# Design review: an antibody Fv against CutA

The site on bacterial cation tolerance protein CutA poses a problem of mixed chemistry. Charged side chains on its helices lie close to prolines, aliphatic groups, aromatic rings and exposed loop backbone, so a binder has to cover nonpolar surface without stranding the polar groups beside it.

Target sequence: MENRPIIVFITAPSNEIGKKIATTLVEGKLAACVNILGPVSSIYAWEGKICDDEEVLLIAKSRSGLFENQLIPAVKAIHPYEIPEIIALPVAMGLNSYLDWVLRETETDITGSPGE

Starting Fv: VH: EVQLVESGGGLVQPGGSLRLSCAASGFNLGVYIMNWVRQAPGKGLEWVGEIIDVAGFSTTHYAESVKGRFTISRDDSKNSLYLQMNSLKTEDTAVYYCARQVHITLSRGGKHFYFDPWGQGTTVTVSS VL: DIVMTQTPLSLSVTPGQPASISCKSSQSLTAANGLIVLNWVLQKPGQSPQRLIYEGSNRFSGVPDRFSGSGSGTDFTLKISRVEAEDVGVYYCMQMGFLVTFGQGTKLEIK

Predicted structure:
């Protein structure tokens, strides 16, 4: 399951934590780009009550081959939730030059990576 | 016993370079986020930067005061963390500590991060 | 960057008397679900920093119960109910949201 553009949604409990996740993913070539949207209201049921928390939503552009064994572990390493919300959708269609850029920026050919 | 030991400090002229080392024992350095923190003489603690390694990728973050001049790296085969310091300034004079970032799992399923252990520090003096 | 402001910067206490140290942050350190990204560390004379309090109020193993932490949001307090000679050193509040930042430190001395 690789070489297909995906959109990854990640919820973070603050803008500062969202920025840490975003920069980690982009610098590690696990996402080509991450949009950080916020503040968002997260409304959910937890232990019998309705919670309303202010969070941020990350929208990451990545490739499917990186999701399970690279992207998820990288987010979990820094995310302050033990079970963070990390979900993905396939890109059904898009501007080809943009999707090509997403795939190039997330290639795992890492010998001589920038910043070395 | 888990332990961190810094070395490589010394006297250097402004504009010079120096490389600090941090040797880890009692744990595998490569599975943790590692940090550098410094303390200028008579001053408080200042975070310098971190290295995050997961799934074969490395990412670093730096304090604004050192960005572009300092580089954090590691060598898993030597279980060691490094701080390459270039274009040194007199305000970089400090004791430099390395620290391992670890967490406690909270009862609600959250993670609370902190530093443990800290190394003993190595002194860098930048003066003419 | 989140700015951490400690008061007082220096504190001289008679043994057996209480001490109180304030830490204020430029942004809330309480994340969603109530997670507090605030630690206290102690640096004793001539030593490396060491862990003291996590998540604003919880003592690490081996920390005496005369130490207590409290607060949420932007305002945090460390209290020592009865200061002892071994408590001398510099106390720092510390946040780990993204870029780690410390307060300026509070030097505790015995009169």

All structures and outcomes here were computationally predicted, not measured. Binder residues are marked HC (heavy chain) or LC (light chain), and unmarked residues belong to CutA. Numbering is sequential along each chain and follows no antibody scheme. Each trial was compared with the parent, the best design up to that point.

## 1. HC G110L

HC G110, in CDR-H3, only grazed target P80 and Y81. The predicted binding outlook for the swap was strongly positive, and the variant became the parent. The leucine rested against Y81, probably covering aromatic surface that glycine, with no side chain, had left exposed.

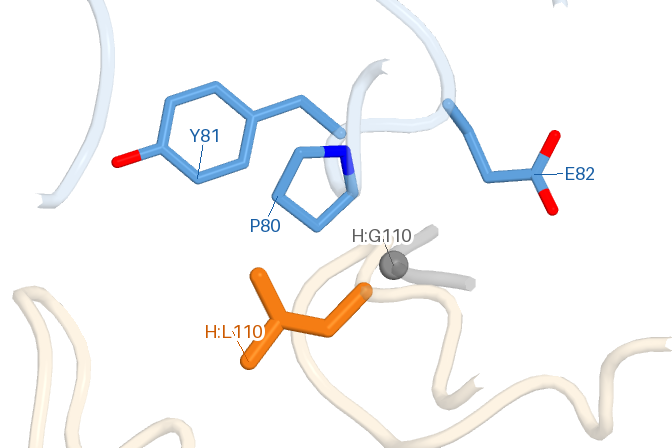
HC G110L beside target P80, Y81 and E82, with the old side chain in gray, the new one in orange and target residues in blue. These views use one predicted model apiece and draw its polar contacts as dashes; some don't hold up in repeat predictions, and the text doesn't count them.

## 2. HC G109F + HC L110F

HC G109 shared a backbone hydrogen bond with E82, while HC L110 lay against Y81. Introduced into the binder, the pair compromised predicted affinity and was dropped. HC F109 kept the backbone bond and reached W46, HC F110 still met Y81, and HC H61 gained a hydrogen bond to E27. These contacts did not explain the loss, and neither swap was tested alone.

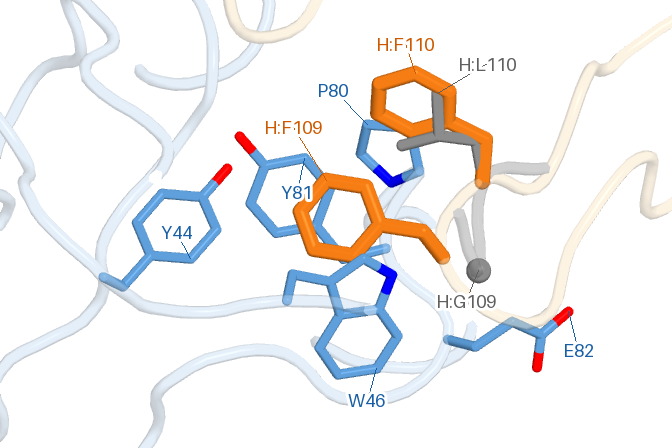
HC G109F + HC L110F near target W46, Y81 and E82.

## 3. LC F98R

LC F98, in CDR-L3, lay along a target helix, touching E16, K19, K20 and T23. For the arginine variant, modelled binding deteriorated, so the parent stood. Arginine formed a salt bridge with E16 and a backbone hydrogen bond to K20, and stayed against K19, but lost T23. The new polar bonds apparently could not replace a flat ring lying across the nonpolar parts of these side chains.

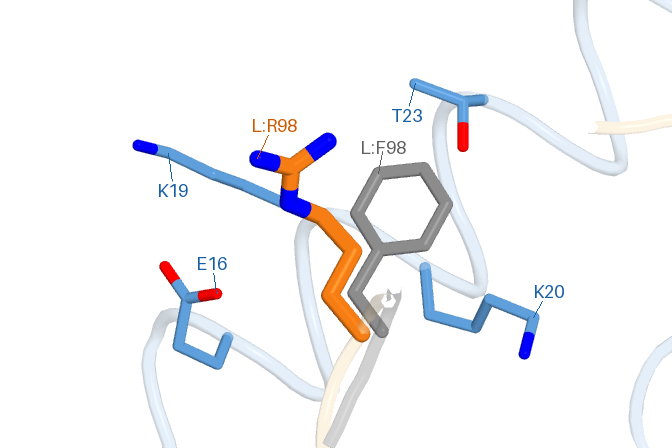
LC F98R against target E16, K19, K20 and T23.

## 4. LC A31I + LC F98I

LC A31, in CDR-L1, touched P13, and LC F98 spanned the helix from E16 to T23. Honestly, this mutant looked like a large step backward in the predictions, and it was set aside. LC I31 added S14, but LC I98 held only E16, and framework residue LC I2 lost its own contact with E16. Reduced coverage of the helix was a plausible cause, though the pairing left that open.

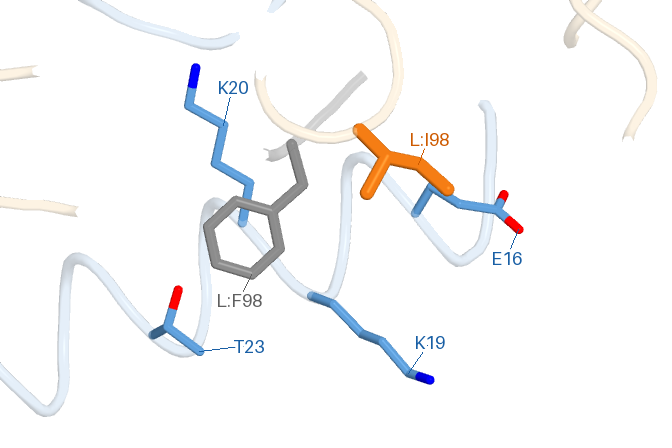
LC F98I with target E16, K19, K20 and T23.

## 5. LC F98L

This swap changed only the ring that covered E16, K19, K20 and T23. In silico, affinity declined sharply relative to the parent, which was retained. Leucine kept E16 and K20 but gave up K19 and T23, and LC I2 again left E16. Hydrophobicity alone seemed insufficient here, pointing to a need for phenylalanine's reach and broad face.

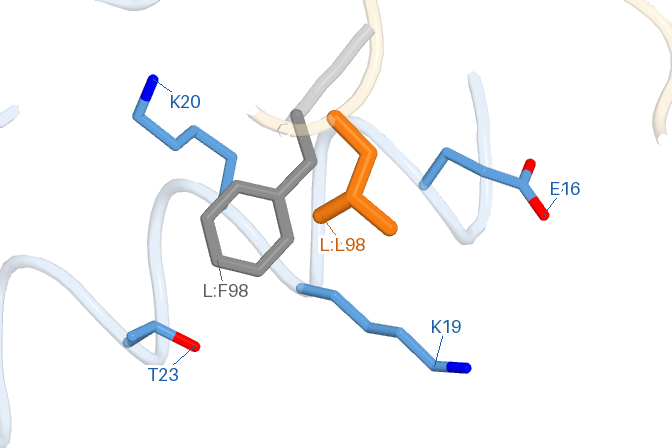
LC F98L beside target E16, K19, K20 and T23.

## 6. HC F113V + LC A32F

HC F113, in CDR-H3, rested on I78. LC A32 touched P13 and E55, and its backbone was hydrogen-bonded to that of P13. Introduced into the parent, the swaps produced a large loss in predicted binding and were discarded. The variant could not be placed reliably on the target, so its contacts were unknown. Lost bulk over I78 or crowding near P13 might have contributed, but both were conjecture.

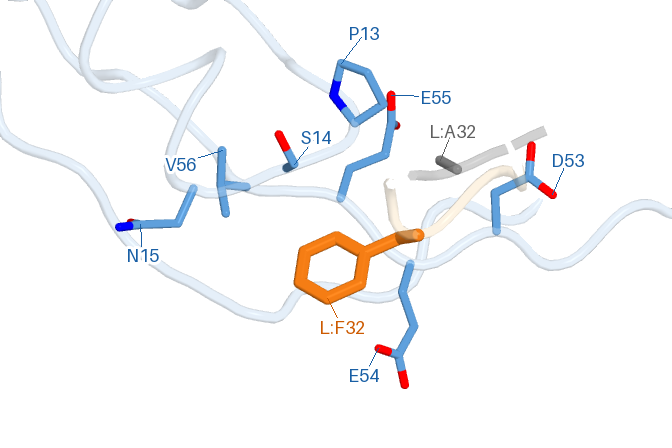
LC A32F near target P13, S14, D53 and E55.

## 7. HC G109K

HC G109 held E82 through a hydrogen bond between their backbones. The computed binding outlook for lysine was neutral, and glycine stayed. Lysine preserved that bond and leaned on W46 and E82, while LC N33 settled against Y81. The added contacts brought no clear return, suggesting that this position worked mainly through its backbone.

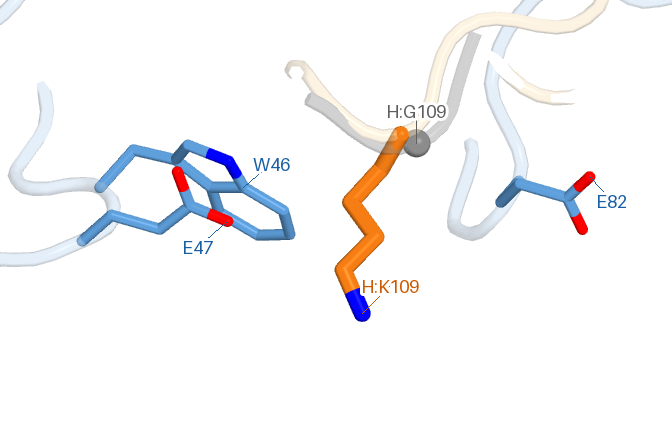
HC G109K with target W46, E47 and E82.

## 8. HC L110D + LC G97E

HC L110 covered Y81, whereas LC G97, in CDR-L3, only skimmed E16, I17 and K20. Together the swaps left predicted affinity severely compromised, and neither was kept. HC D110 made only glancing contact with P80 and Y81, and the neighboring backbone bond from HC G109 to E82 disappeared. LC E97 hydrogen-bonded to S14 and pressed against E16 and I17. Uncovering Y81 may have been costly, as may placing carboxylates near E82 and E16.

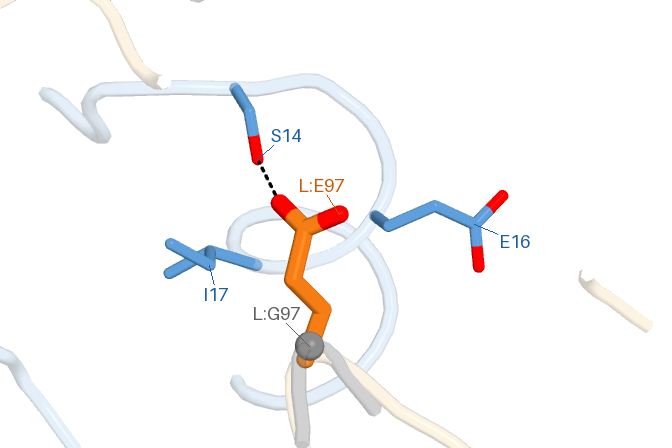
LC G97E beside target S14, E16 and I17.

## 9. HC F113N + LC A32Y

In the parent, HC F113 sat on I78 and LC A32 sat against P13 and E55. For this variant, modelled binding deteriorated greatly, leaving the parent in place. HC N113 had no lasting contact with the target. LC Y32 kept the alanine's contacts and added S14 and E54, but LC N33 lost its hydrogen bond to Y44. The loss could have come from exposing I78, from disturbing CDR-L1, or from both.

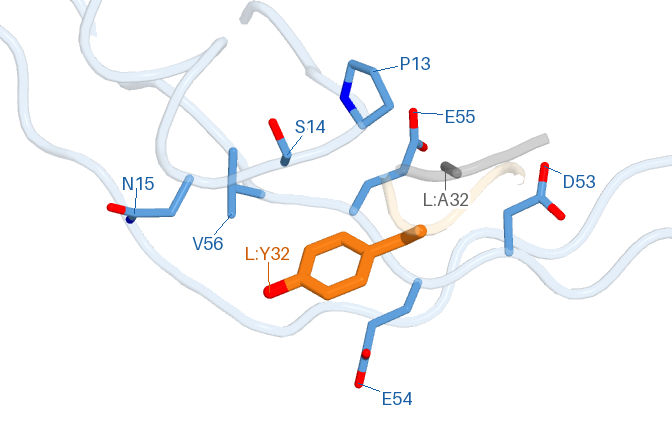
LC A32Y among target P13, S14, E54 and E55.

## 10. LC N33R

LC N33, in CDR-L1, formed hydrogen bonds with Y44 and Y81. The mutant looked like an improvement in predicted binding and became the parent. Arginine gave up those bonds and lay against Y81. Its long chain and flat guanidinium group can suit an aromatic neighbor, but the contacts alone did not show why the exchange paid.

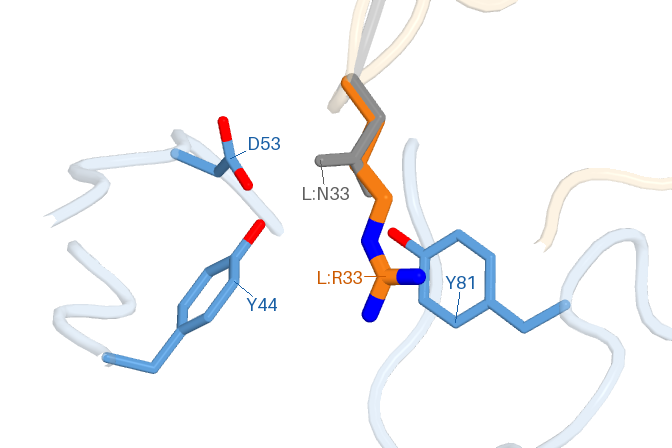
LC N33R near target Y44, D53 and Y81.

## 11. HC F57W + HC K111Y

HC F57, in CDR-H2, touched L30. HC K111, in CDR-H3, lay against P80 and E82 and hydrogen-bonded to the target backbone at K76, H79 and P80. In silico, the variant's affinity was on par with the parent, and it was not adopted. Tryptophan added G28. Tyrosine kept P80 and E82 and gained Y81, but lost the bonds to K76 and H79, while HC A55 left P73. Gains and losses may have cancelled.

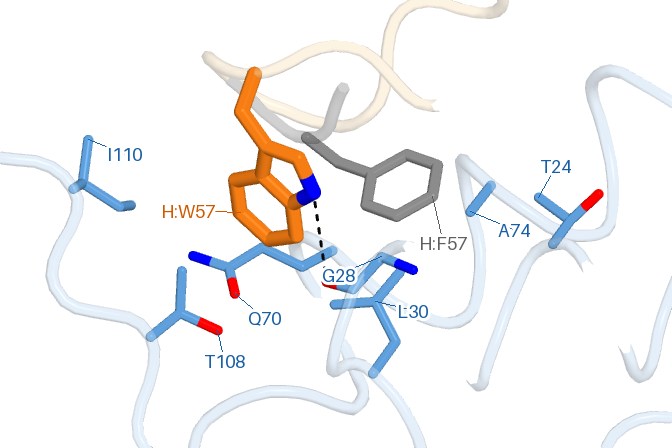
HC F57W with target G28, L30 and Q70.

## 12. LC L35H

LC L35, in CDR-L1, rested against P80. Introduced into the parent, histidine produced no net change in computed binding, so leucine remained. Histidine merely brushed P80, and elsewhere HC F57 picked up target I110. Close contact with the proline from this position appeared to matter little.

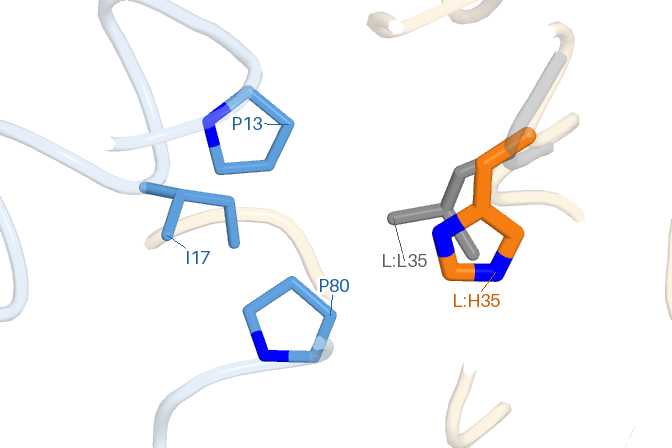
LC L35H beside target P13, I17 and P80.

## 13. HC F57V + LC G97S

HC F57 met L30, and LC G97 sat at the fringe of E16, I17 and K20. The predicted binding outlook was positive, and both swaps were carried forward. Valine, although smaller, touched G28 and Q70 as well as L30, while serine made firmer contact with E16. A closer fit at either site could have accounted for the gain.

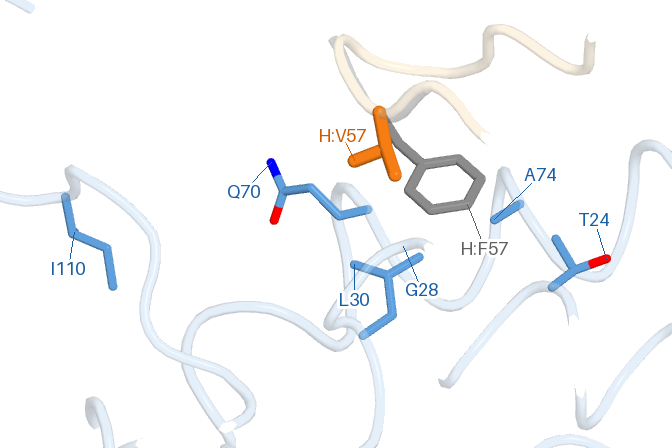
HC F57V among target G28, L30 and Q70.

## 14. HC F113N + LC F98K

HC F113 now contacted I78 and H79, and LC F98 covered K19, K20 and T23. Introduced into the binder, the pair badly compromised modelled affinity and was rejected. Asparagine again found no stable partner, lysine touched only E16, and LC S97 lost its contact there. Stripping aromatic cover from both patches was the likely cause, though each swap's share was unknown.

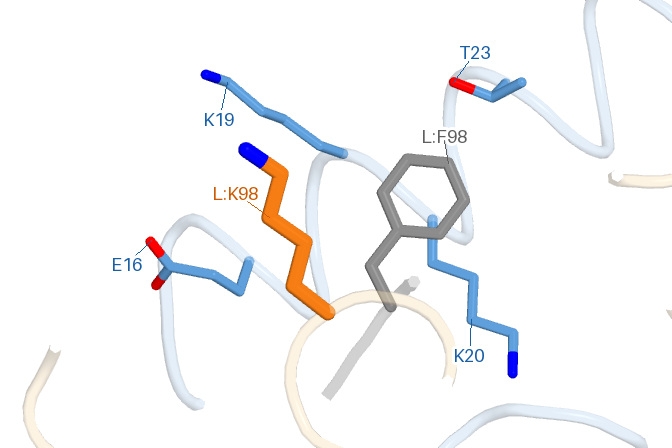
LC F98K against target E16, K19, K20 and T23.

## 15. LC A31Y

LC A31 touched only P13. For the tyrosine variant, binding was predicted to persist about unchanged, and alanine was retained. The ring kept P13 and extended to S14 and I17, while LC F98 regained E16. There seemed to be room for bulk here, but little reward for it.

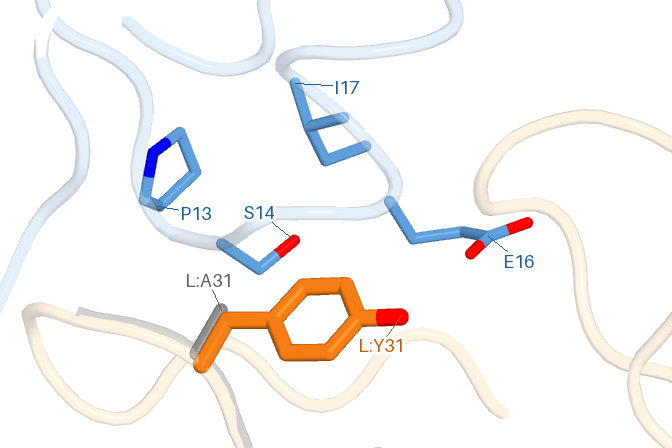
LC A31Y near target P13, S14, E16 and I17.

## 16. LC L35V

LC L35 still leaned on P80. Honestly, the mutant looked like a wash in the predictions, and the parent stood. Valine touched P13, P80 and Y81. Elsewhere HC T105 met E82 and LC A32 met E55, while HC A55 lost P73. As with histidine, the result suggested a tolerant position.

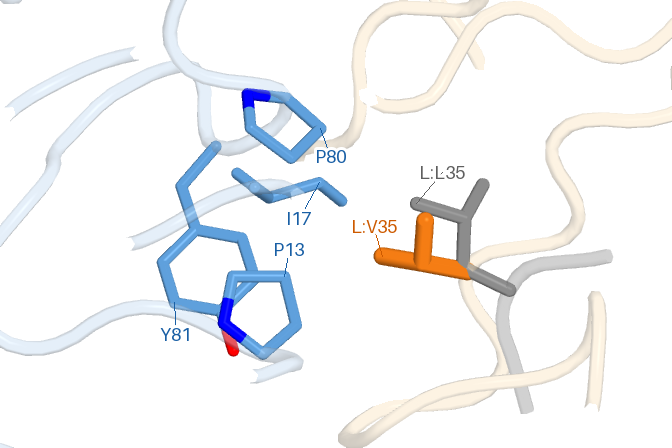
LC L35V with target P13, P80 and Y81.

## The best design and what CutA wants

The best design came from trial 13 and carried HC F57V + HC G110L + LC N33R + LC G97S. Its predicted binding was far better than that of the start, and its interface was modelled with confidence.

Final Fv: VH: EVQLVESGGGLVQPGGSLRLSCAASGFNLGVYIMNWVRQAPGKGLEWVGEIIDVAGVSTTHYAESVKGRFTISRDDSKNSLYLQMNSLKTEDTAVYYCARQVHITLSRGLKHFYFDPWGQGTTVTVSS VL: DIVMTQTPLSLSVTPGQPASISCKSSQSLTAARGLIVLNWVLQKPGQSPQRLIYEGSNRFSGVPDRFSGSGSGTDFTLKISRVEAEDVGVYYCMQMSFLVTFGQGTKLEIK

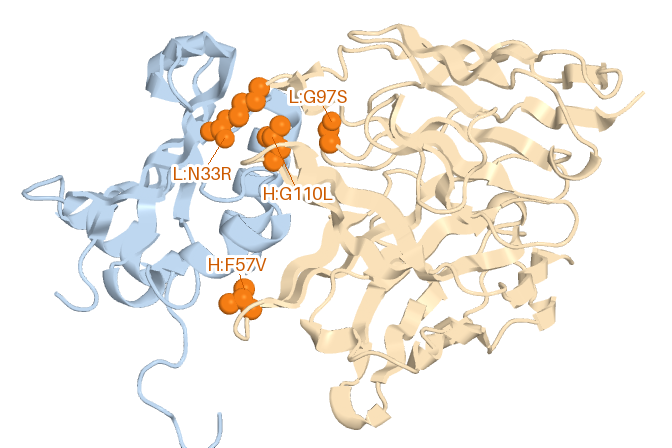
The whole final complex, with CutA in pale blue, the binder in pale orange and the side chains that differ from the start as orange spheres.

The predictions most clearly favored leucine at HC 110, against Y81, and phenylalanine at LC 98, across K19, K20 and T23. They also supported keeping HC F113 over I78 and H79, although it was only ever replaced alongside another swap. Arginine was preferred to asparagine at LC 33, and the compact HC V57 and LC S97 were favored as a pair.

Polar contacts framed this packing. HC E50 formed a salt bridge with K20, the HC G109 backbone paired with E82, and HC K111 engaged the backbone of K76, H79 and P80, though their individual worth was not isolated. LC 31, LC 35 and HC 109 tolerated the single swaps tried without benefiting.

The predictions disfavored aliphatic or basic replacements for LC F98. They also went against paired swaps that put acids at HC 110 and LC 97, put rings at both HC 109 and HC 110, or enlarged LC A32 while removing HC F113. Extra contacts alone were a poor guide: the favored designs kept nonpolar cover over Y81, I78 and the helix around K20.